Antibody Fv variants against a bacterial putative pterin-4-alpha-carbinolamine dehydratase

The target is a putative pterin-4-alpha-carbinolamine dehydratase from bacteria, with this sequence: MENLIENKCVPCSEGEERIQDSELSEYCLQIPEWKIIEEDGIKKLKRNFKFKNFIEALRFTNLVGNAAEEMHHHPVILTQWGKVEVTWWTHKIKGLHKNDFTMANKTDMLINSFFQ

The starting Fv, with its heavy chain (HC) and light chain (LC) each numbered sequentially, is: VH: QVQLQQSDAELVKPGASVKISCKASGYTFTDNYMHWAKQKPEQGLEWIGYIKPSSGSTKYNEKFKGKATLTADKSSSTAYMQLNSLTSEDSAVYFCKRGFPGHWGQGTTLTVSS VL: DIQMTQSPASLSVSVGETVTITCRASENIIYVLAWYQQKQGKSPQLLVYAALFLADGVPSRFSGSGSGTQYSLKINSLQSEDFGSYYCQHLDSYPLTFGGGTRLEIK

All structures and binding effects described here are computed predictions, not experimental measurements.

The first variant is LC N28K, in CDR-L1, where the asparagine only grazes target E70. Predicted binding is essentially unchanged, and the starting design remains the baseline. A lysine might pair with that glutamate, but the model cannot place this variant reliably, so there is no evidence that it does.

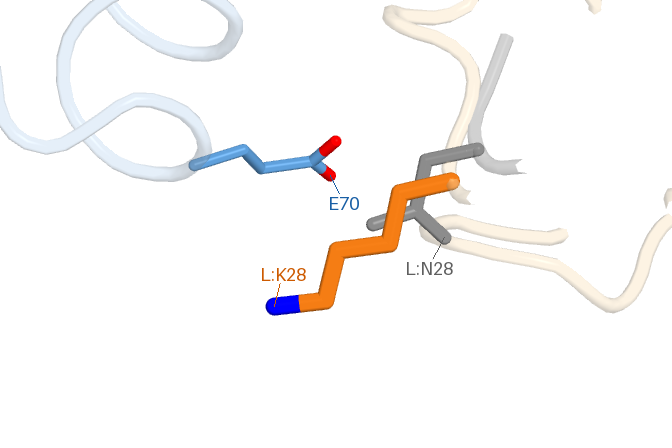
LC N28K beside target E70, with the old side chain in gray, the new one in orange and target residues in blue. Only one of the repeated predictions is pictured each time, with dashes for its possible hydrogen bonds; only those that persist from model to model count as bonds in the text.

LC F53L changes a CDR-L2 phenylalanine that lies against target R59, L63 and F114. This variant is less likely to bind, by the model, and is set aside. Its structure is too uncertain to read, though leucine would plausibly cover less of this patch than a flat ring does.

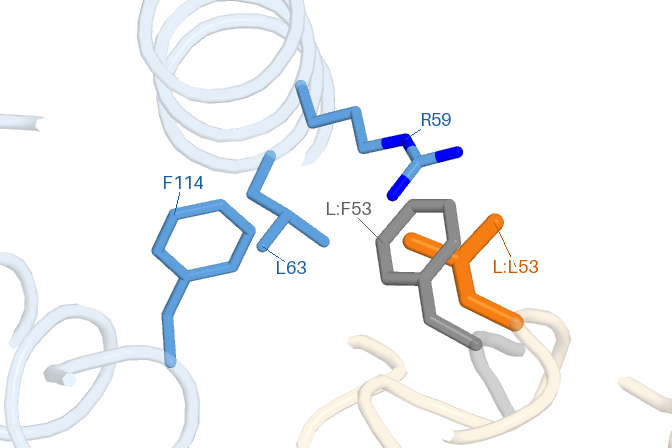
LC F53L with target R59, L63 and F114.

In the same loop, LC A50E replaces an alanine that rests on target L63. The replacement is expected to hurt. No dependable structure emerges, but a carboxylate pressed against a leucine would probably give up water with little in return.

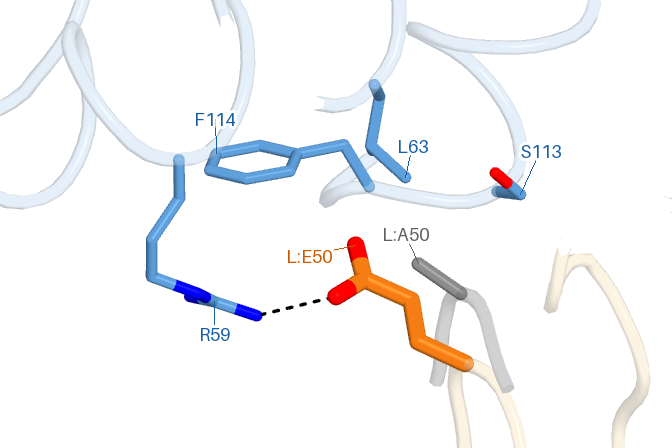
LC A50E among target R59, L63, S113 and F114.

LC Y49R sits in the framework just before CDR-L2, where the tyrosine hydrogen-bonds to target E56 and leans on target F114. Predicted binding is stronger, and this variant becomes the baseline. The arginine forms a salt bridge with target E56 and a hydrogen bond to the backbone of target F114, while LC A50 gains a backbone hydrogen bond to target S113. A long, positive side chain that serves both an acid and a backbone carbonyl apparently outweighs the repulsion from nearby target R59.

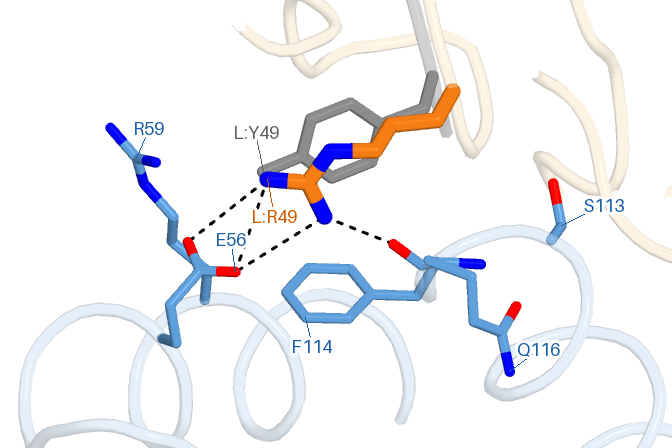
LC Y49R with target E56, R59, S113, F114 and Q116.

LC F53S puts a small polar residue in place of the ring that covers target R59, L63 and F114. By the model, the variant is less likely to bind. Serine keeps only a glancing contact with target R59, and the Fv shifts. HC N32, Y33 and F100 find new contacts near the target's C-terminus, but HC F100 leaves target N112, LC I30 leaves target M71 and LC Y31 leaves target L63. The ring seems to help hold the whole Fv in register.

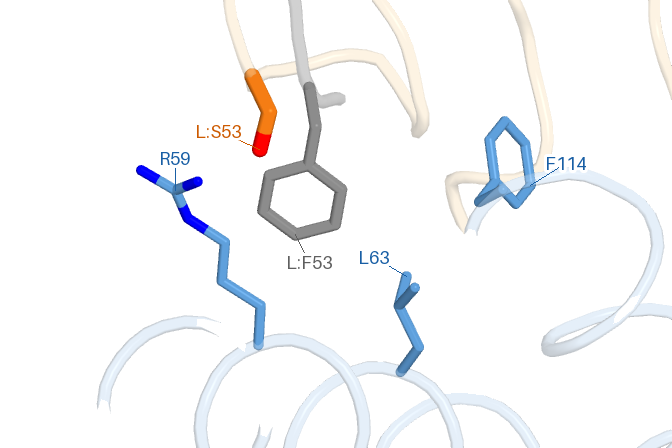
LC F53S with target R59, L63 and F114.

LC I30V trims a methyl group from a CDR-L1 isoleucine that touches target A67, E70 and M71. This is expected to help, and the valine joins LC R49 in the baseline. Of those partners it keeps only target A67, but its neighbor LC Y31 now settles against target E70. The likely benefit is the room made for that tyrosine.

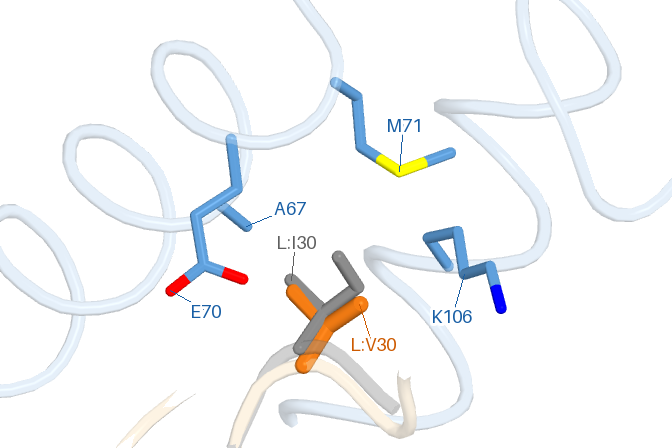
LC I30V with target A67, E70, M71 and K106.

At the end of CDR-L1, LC L33T alters a leucine with only marginal contact to target S113. Predicted binding is weaker, so the leucine stays. The threonine's backbone hydrogen-bonds to target S113 and LC Y94 gains contact with target M109, but LC Y31 comes away from target E70. Position 33 usually points into the antibody's core, so a smaller, polar residue may support the loop less well.

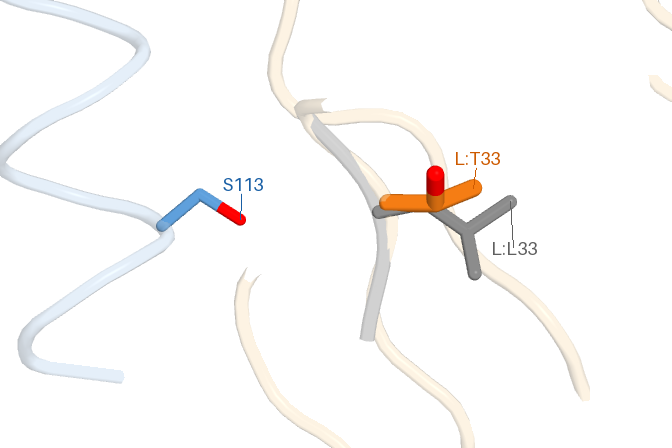
LC L33T beside target S113.

LC A50W enlarges an alanine that, in the present baseline, nestles against target S113 and F114 and hydrogen-bonds to S113 through its backbone. The variant is much less likely to bind, by the model, and has no trustworthy structure. Taken with the glutamate result, this suggests that the chains approach too closely here to admit a large side chain.

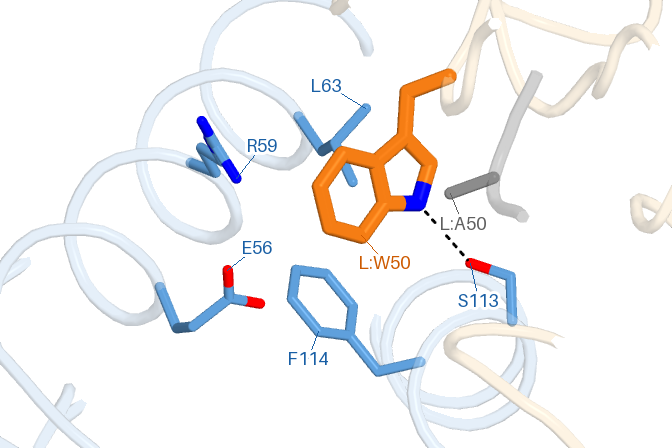
LC A50W among target E56, R59, L63, S113 and F114.

LC L52F involves a CDR-L2 leucine that just brushes target L63. The replacement is expected to hurt and is not kept. The phenylalanine does make fuller contact with target L63, so the contacts do not explain the result.

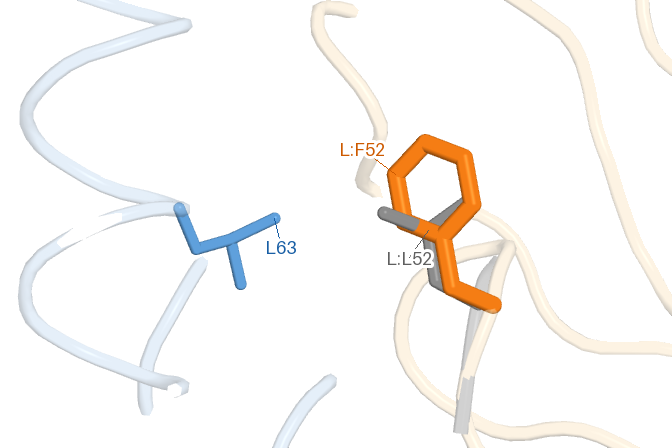
LC L52F beside target L63.

LC F53L comes up again, now on the baseline carrying LC R49 and V30, with the phenylalanine still on target R59, L63 and F114. Predicted binding is weaker here too. This time the structure is readable, and leucine reaches only target F114. LC A50 also loses contact with target F114, and HC K97 loses a hydrogen bond to target Q116. As with serine, the smaller side chain appears unable to span the patch.

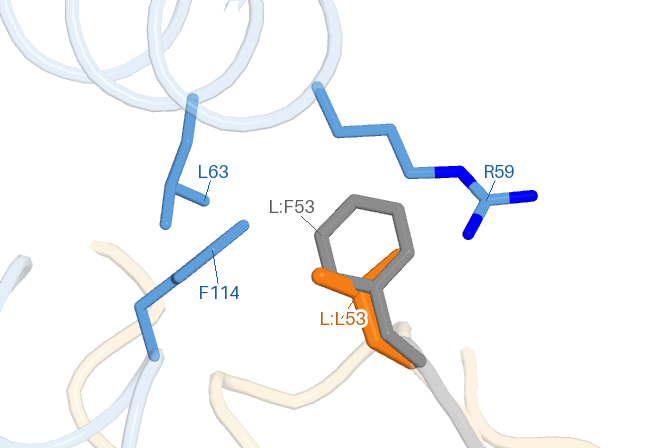
LC F53L on the updated baseline, with target R59, L63 and F114.

LC Y31H swaps one ring for another in CDR-L1, where the tyrosine lies across target L63, N66 and E70 and hydrogen-bonds to E70. The model makes this variant less likely to bind. Histidine retains only target L63. LC V30 picks up target E70 and LC V32 picks up target S113, while LC A50 loses its packing against S113. The shorter ring probably cannot stretch along the helix to the glutamate.

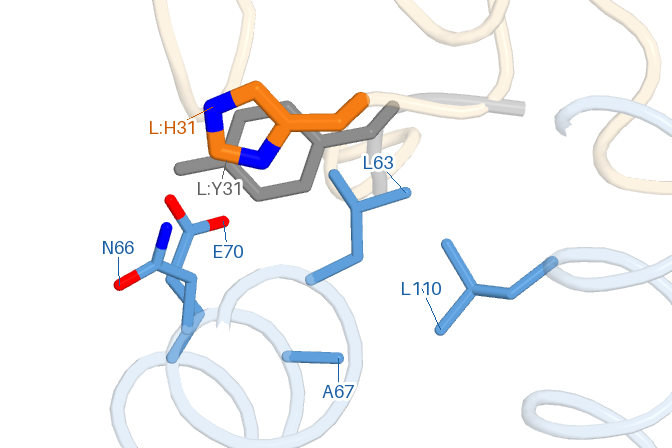
LC Y31H with target L63, N66, A67, E70 and L110.

In CDR-H3, HC P101V replaces a proline that by now makes only faint contact with target F115 and Q116. Predicted binding is much stronger, and this becomes the baseline. The valine sits against target S113, and the contacts around the terminal target Q116 reorganize. HC R98 hydrogen-bonds to its backbone, the backbone of LC D56 hydrogen-bonds to it, and LC R49 rests against it. In exchange, HC K97 and LC Y36 give up their bonds to target Q116, and LC A50 loses a bond to target S113 while keeping the backbone-to-backbone one. Removing proline's constraint may let the loop and the target's tail fit together better, though no single contact can be credited.

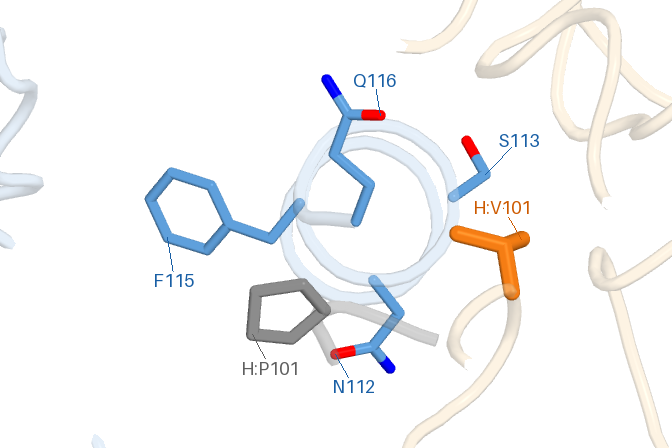
HC P101V with target N112, S113, F115 and Q116, the old binder superimposed on the new pose.

LC V30Y puts a large ring where the valine now touches target A67 and K106. Predicted binding stays about the same, and the baseline keeps its valine. The tyrosine holds those contacts and adds target E70 and M71, but LC Y31 loses its packing against E70. The neighbors seem to compete for the same surface, so gain and loss may roughly cancel.

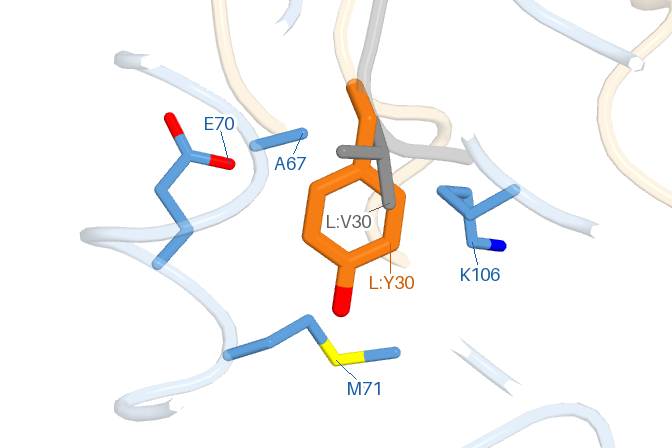
LC V30Y with target A67, E70, M71 and K106.

HC F100Y adds a hydroxyl to the CDR-H3 ring that rests on target N112. It is expected neither to help nor to hurt, and the baseline stands. Tyrosine makes the same contact, and its hydroxyl finds no evident partner on the target.

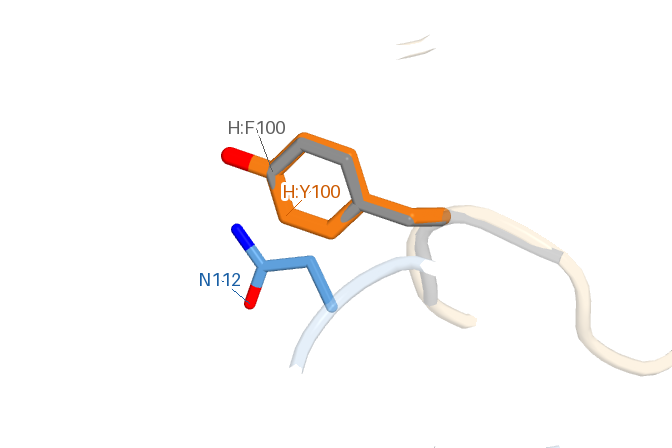
HC F100Y beside target N112.

LC V30K brings a positive charge to the valine's place against target A67 and K106. The variant is far less likely to bind, by the model. The lysine touches target M71 but lies close to the like charge of target K106, and LC Y31 loses both its packing and its hydrogen bond with target E70. Since the bulky tyrosine is tolerated here, repulsion and the broken hydrogen bond are likelier causes than size alone.

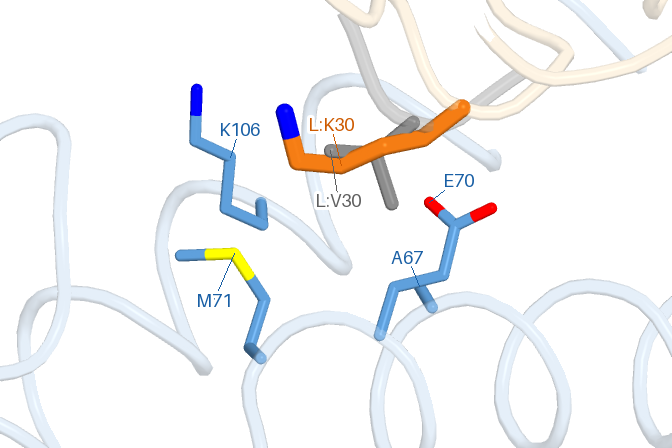
LC V30K with target A67, E70, M71 and K106.

In CDR-L3, LC L91W enlarges a leucine that sits against target S113. This is expected to hurt considerably. Locally it looks productive, since the tryptophan touches target M109 and S113 and hydrogen-bonds to the M109 backbone, while LC D92 gains a bond to target N7. However, LC R49 loses its bond to the target F114 backbone and its contact with target Q116, and LC A50 loses its backbone pairing with target S113. The indole probably wedges the target's C-terminal end away from these anchors.

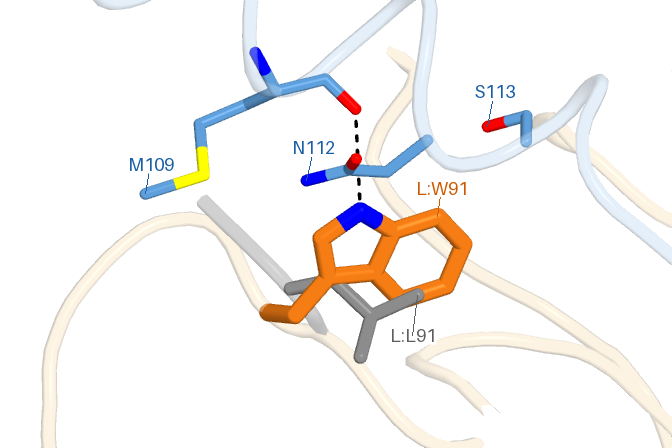
LC L91W with target M109, N112 and S113.

LC Y31I substitutes a branched aliphatic residue for the tyrosine that spans target L63, N66 and E70 and hydrogen-bonds to E70. Predicted binding is much weaker. Isoleucine reaches only target N66. LC E27 gains a salt bridge to target K8 and LC V30 meets target M71, but LC V32 leaves target M109, LC R49 leaves target Q116, and the backbone pairing of LC A50 with target S113 breaks. Together with the histidine result, this suggests that both the tyrosine's reach and its hydroxyl help seat the light chain.

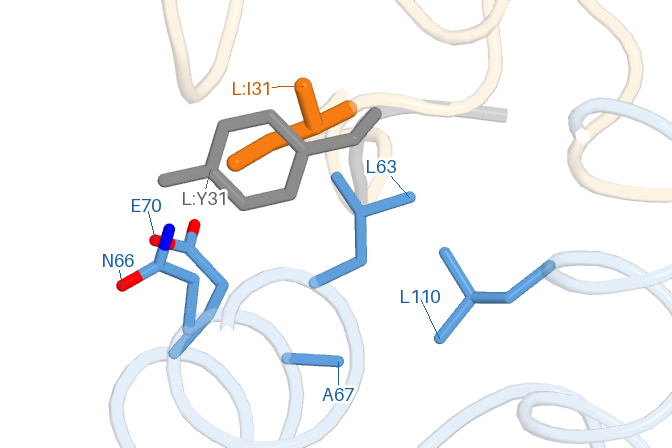
LC Y31I with target L63, N66, A67, E70 and L110.

LC R49A cuts back the arginine that forms the salt bridge with target E56, bonds to the backbone of target F114 and lies against target F114 and Q116. By the model, binding becomes far less likely. Alanine only skims target S113 and F114, and LC D56 loses a hydrogen bond and its packing with target Q116. Relief from the nearby target R59 evidently does not compensate, which supports the idea that arginine contributes through its own interactions and not merely by displacing tyrosine.

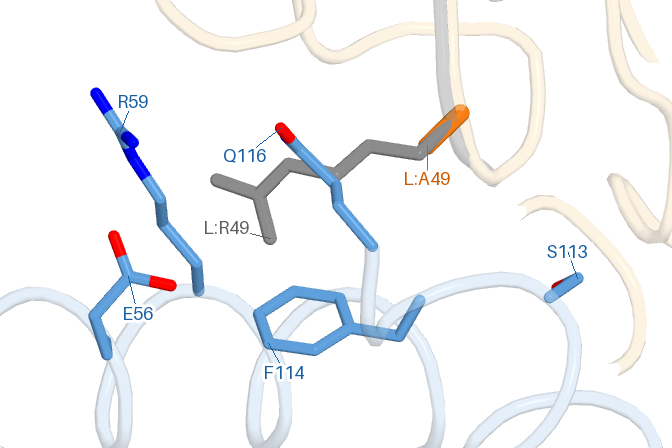
LC R49A with target E56, R59, S113, F114 and Q116.

The best design carries LC Y49R, LC I30V and HC P101V. Its interface is modelled with confidence, and its predicted binding is much stronger than that of the starting Fv. Its sequence is: VH: QVQLQQSDAELVKPGASVKISCKASGYTFTDNYMHWAKQKPEQGLEWIGYIKPSSGSTKYNEKFKGKATLTADKSSSTAYMQLNSLTSEDSAVYFCKRGFVGHWGQGTTLTVSS VL: DIQMTQSPASLSVSVGETVTITCRASENIVYVLAWYQQKQGKSPQLLVRAALFLADGVPSRFSGSGSGTQYSLKINSLQSEDFGSYYCQHLDSYPLTFGGGTRLEIK

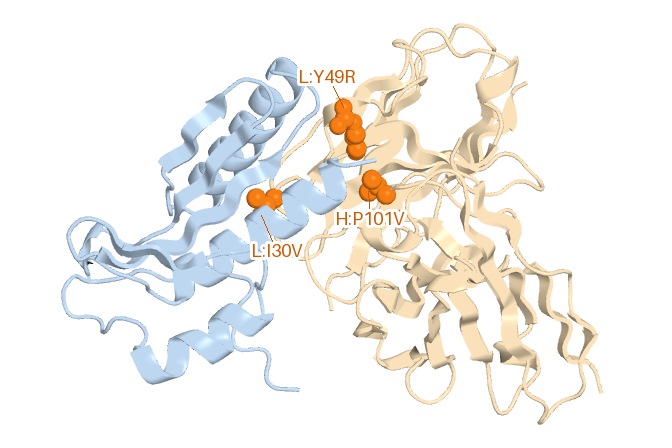
The final complex, with the target in pale blue, the binder in pale orange and the side chains that differ from the start as orange spheres.

The predictions favor a binder that grips the target's C-terminal residues along with the helix running through target E56 to M71, mostly using the light chain. At the C-terminal end they favor arginine at LC 49 to link target E56 with the F114 backbone, and a small alanine at LC 50 that allows backbone pairing with target S113. Leucine at LC 91 and valine at HC 101 lie against that same serine, while HC R98 and LC D56 hold target Q116. At HC 100, phenylalanine and tyrosine do about equally well against target N112.

Along the helix, the model prefers phenylalanine at LC 53 over target R59 and F114, and tyrosine at LC 31 reaching from target L63 to E70, with a compact, uncharged valine sufficient at LC 30. LC V32 and Y94 on target M109, and the salt bridge from LC D92 to target K106, round out the interface, although no variant tests them.

The predictions disfavor bulk at LC 50 and 91, an acid at LC 50, a positive charge at LC 30 beside target K106, smaller side chains at LC 31, 49 and 53, and the replacements tried for the leucines at LC 33 and 52. Extra local contacts tend to bring no predicted benefit when they cost LC Y31 its hold on target E70 or loosen LC R49 and A50 from the target's C-terminal backbone.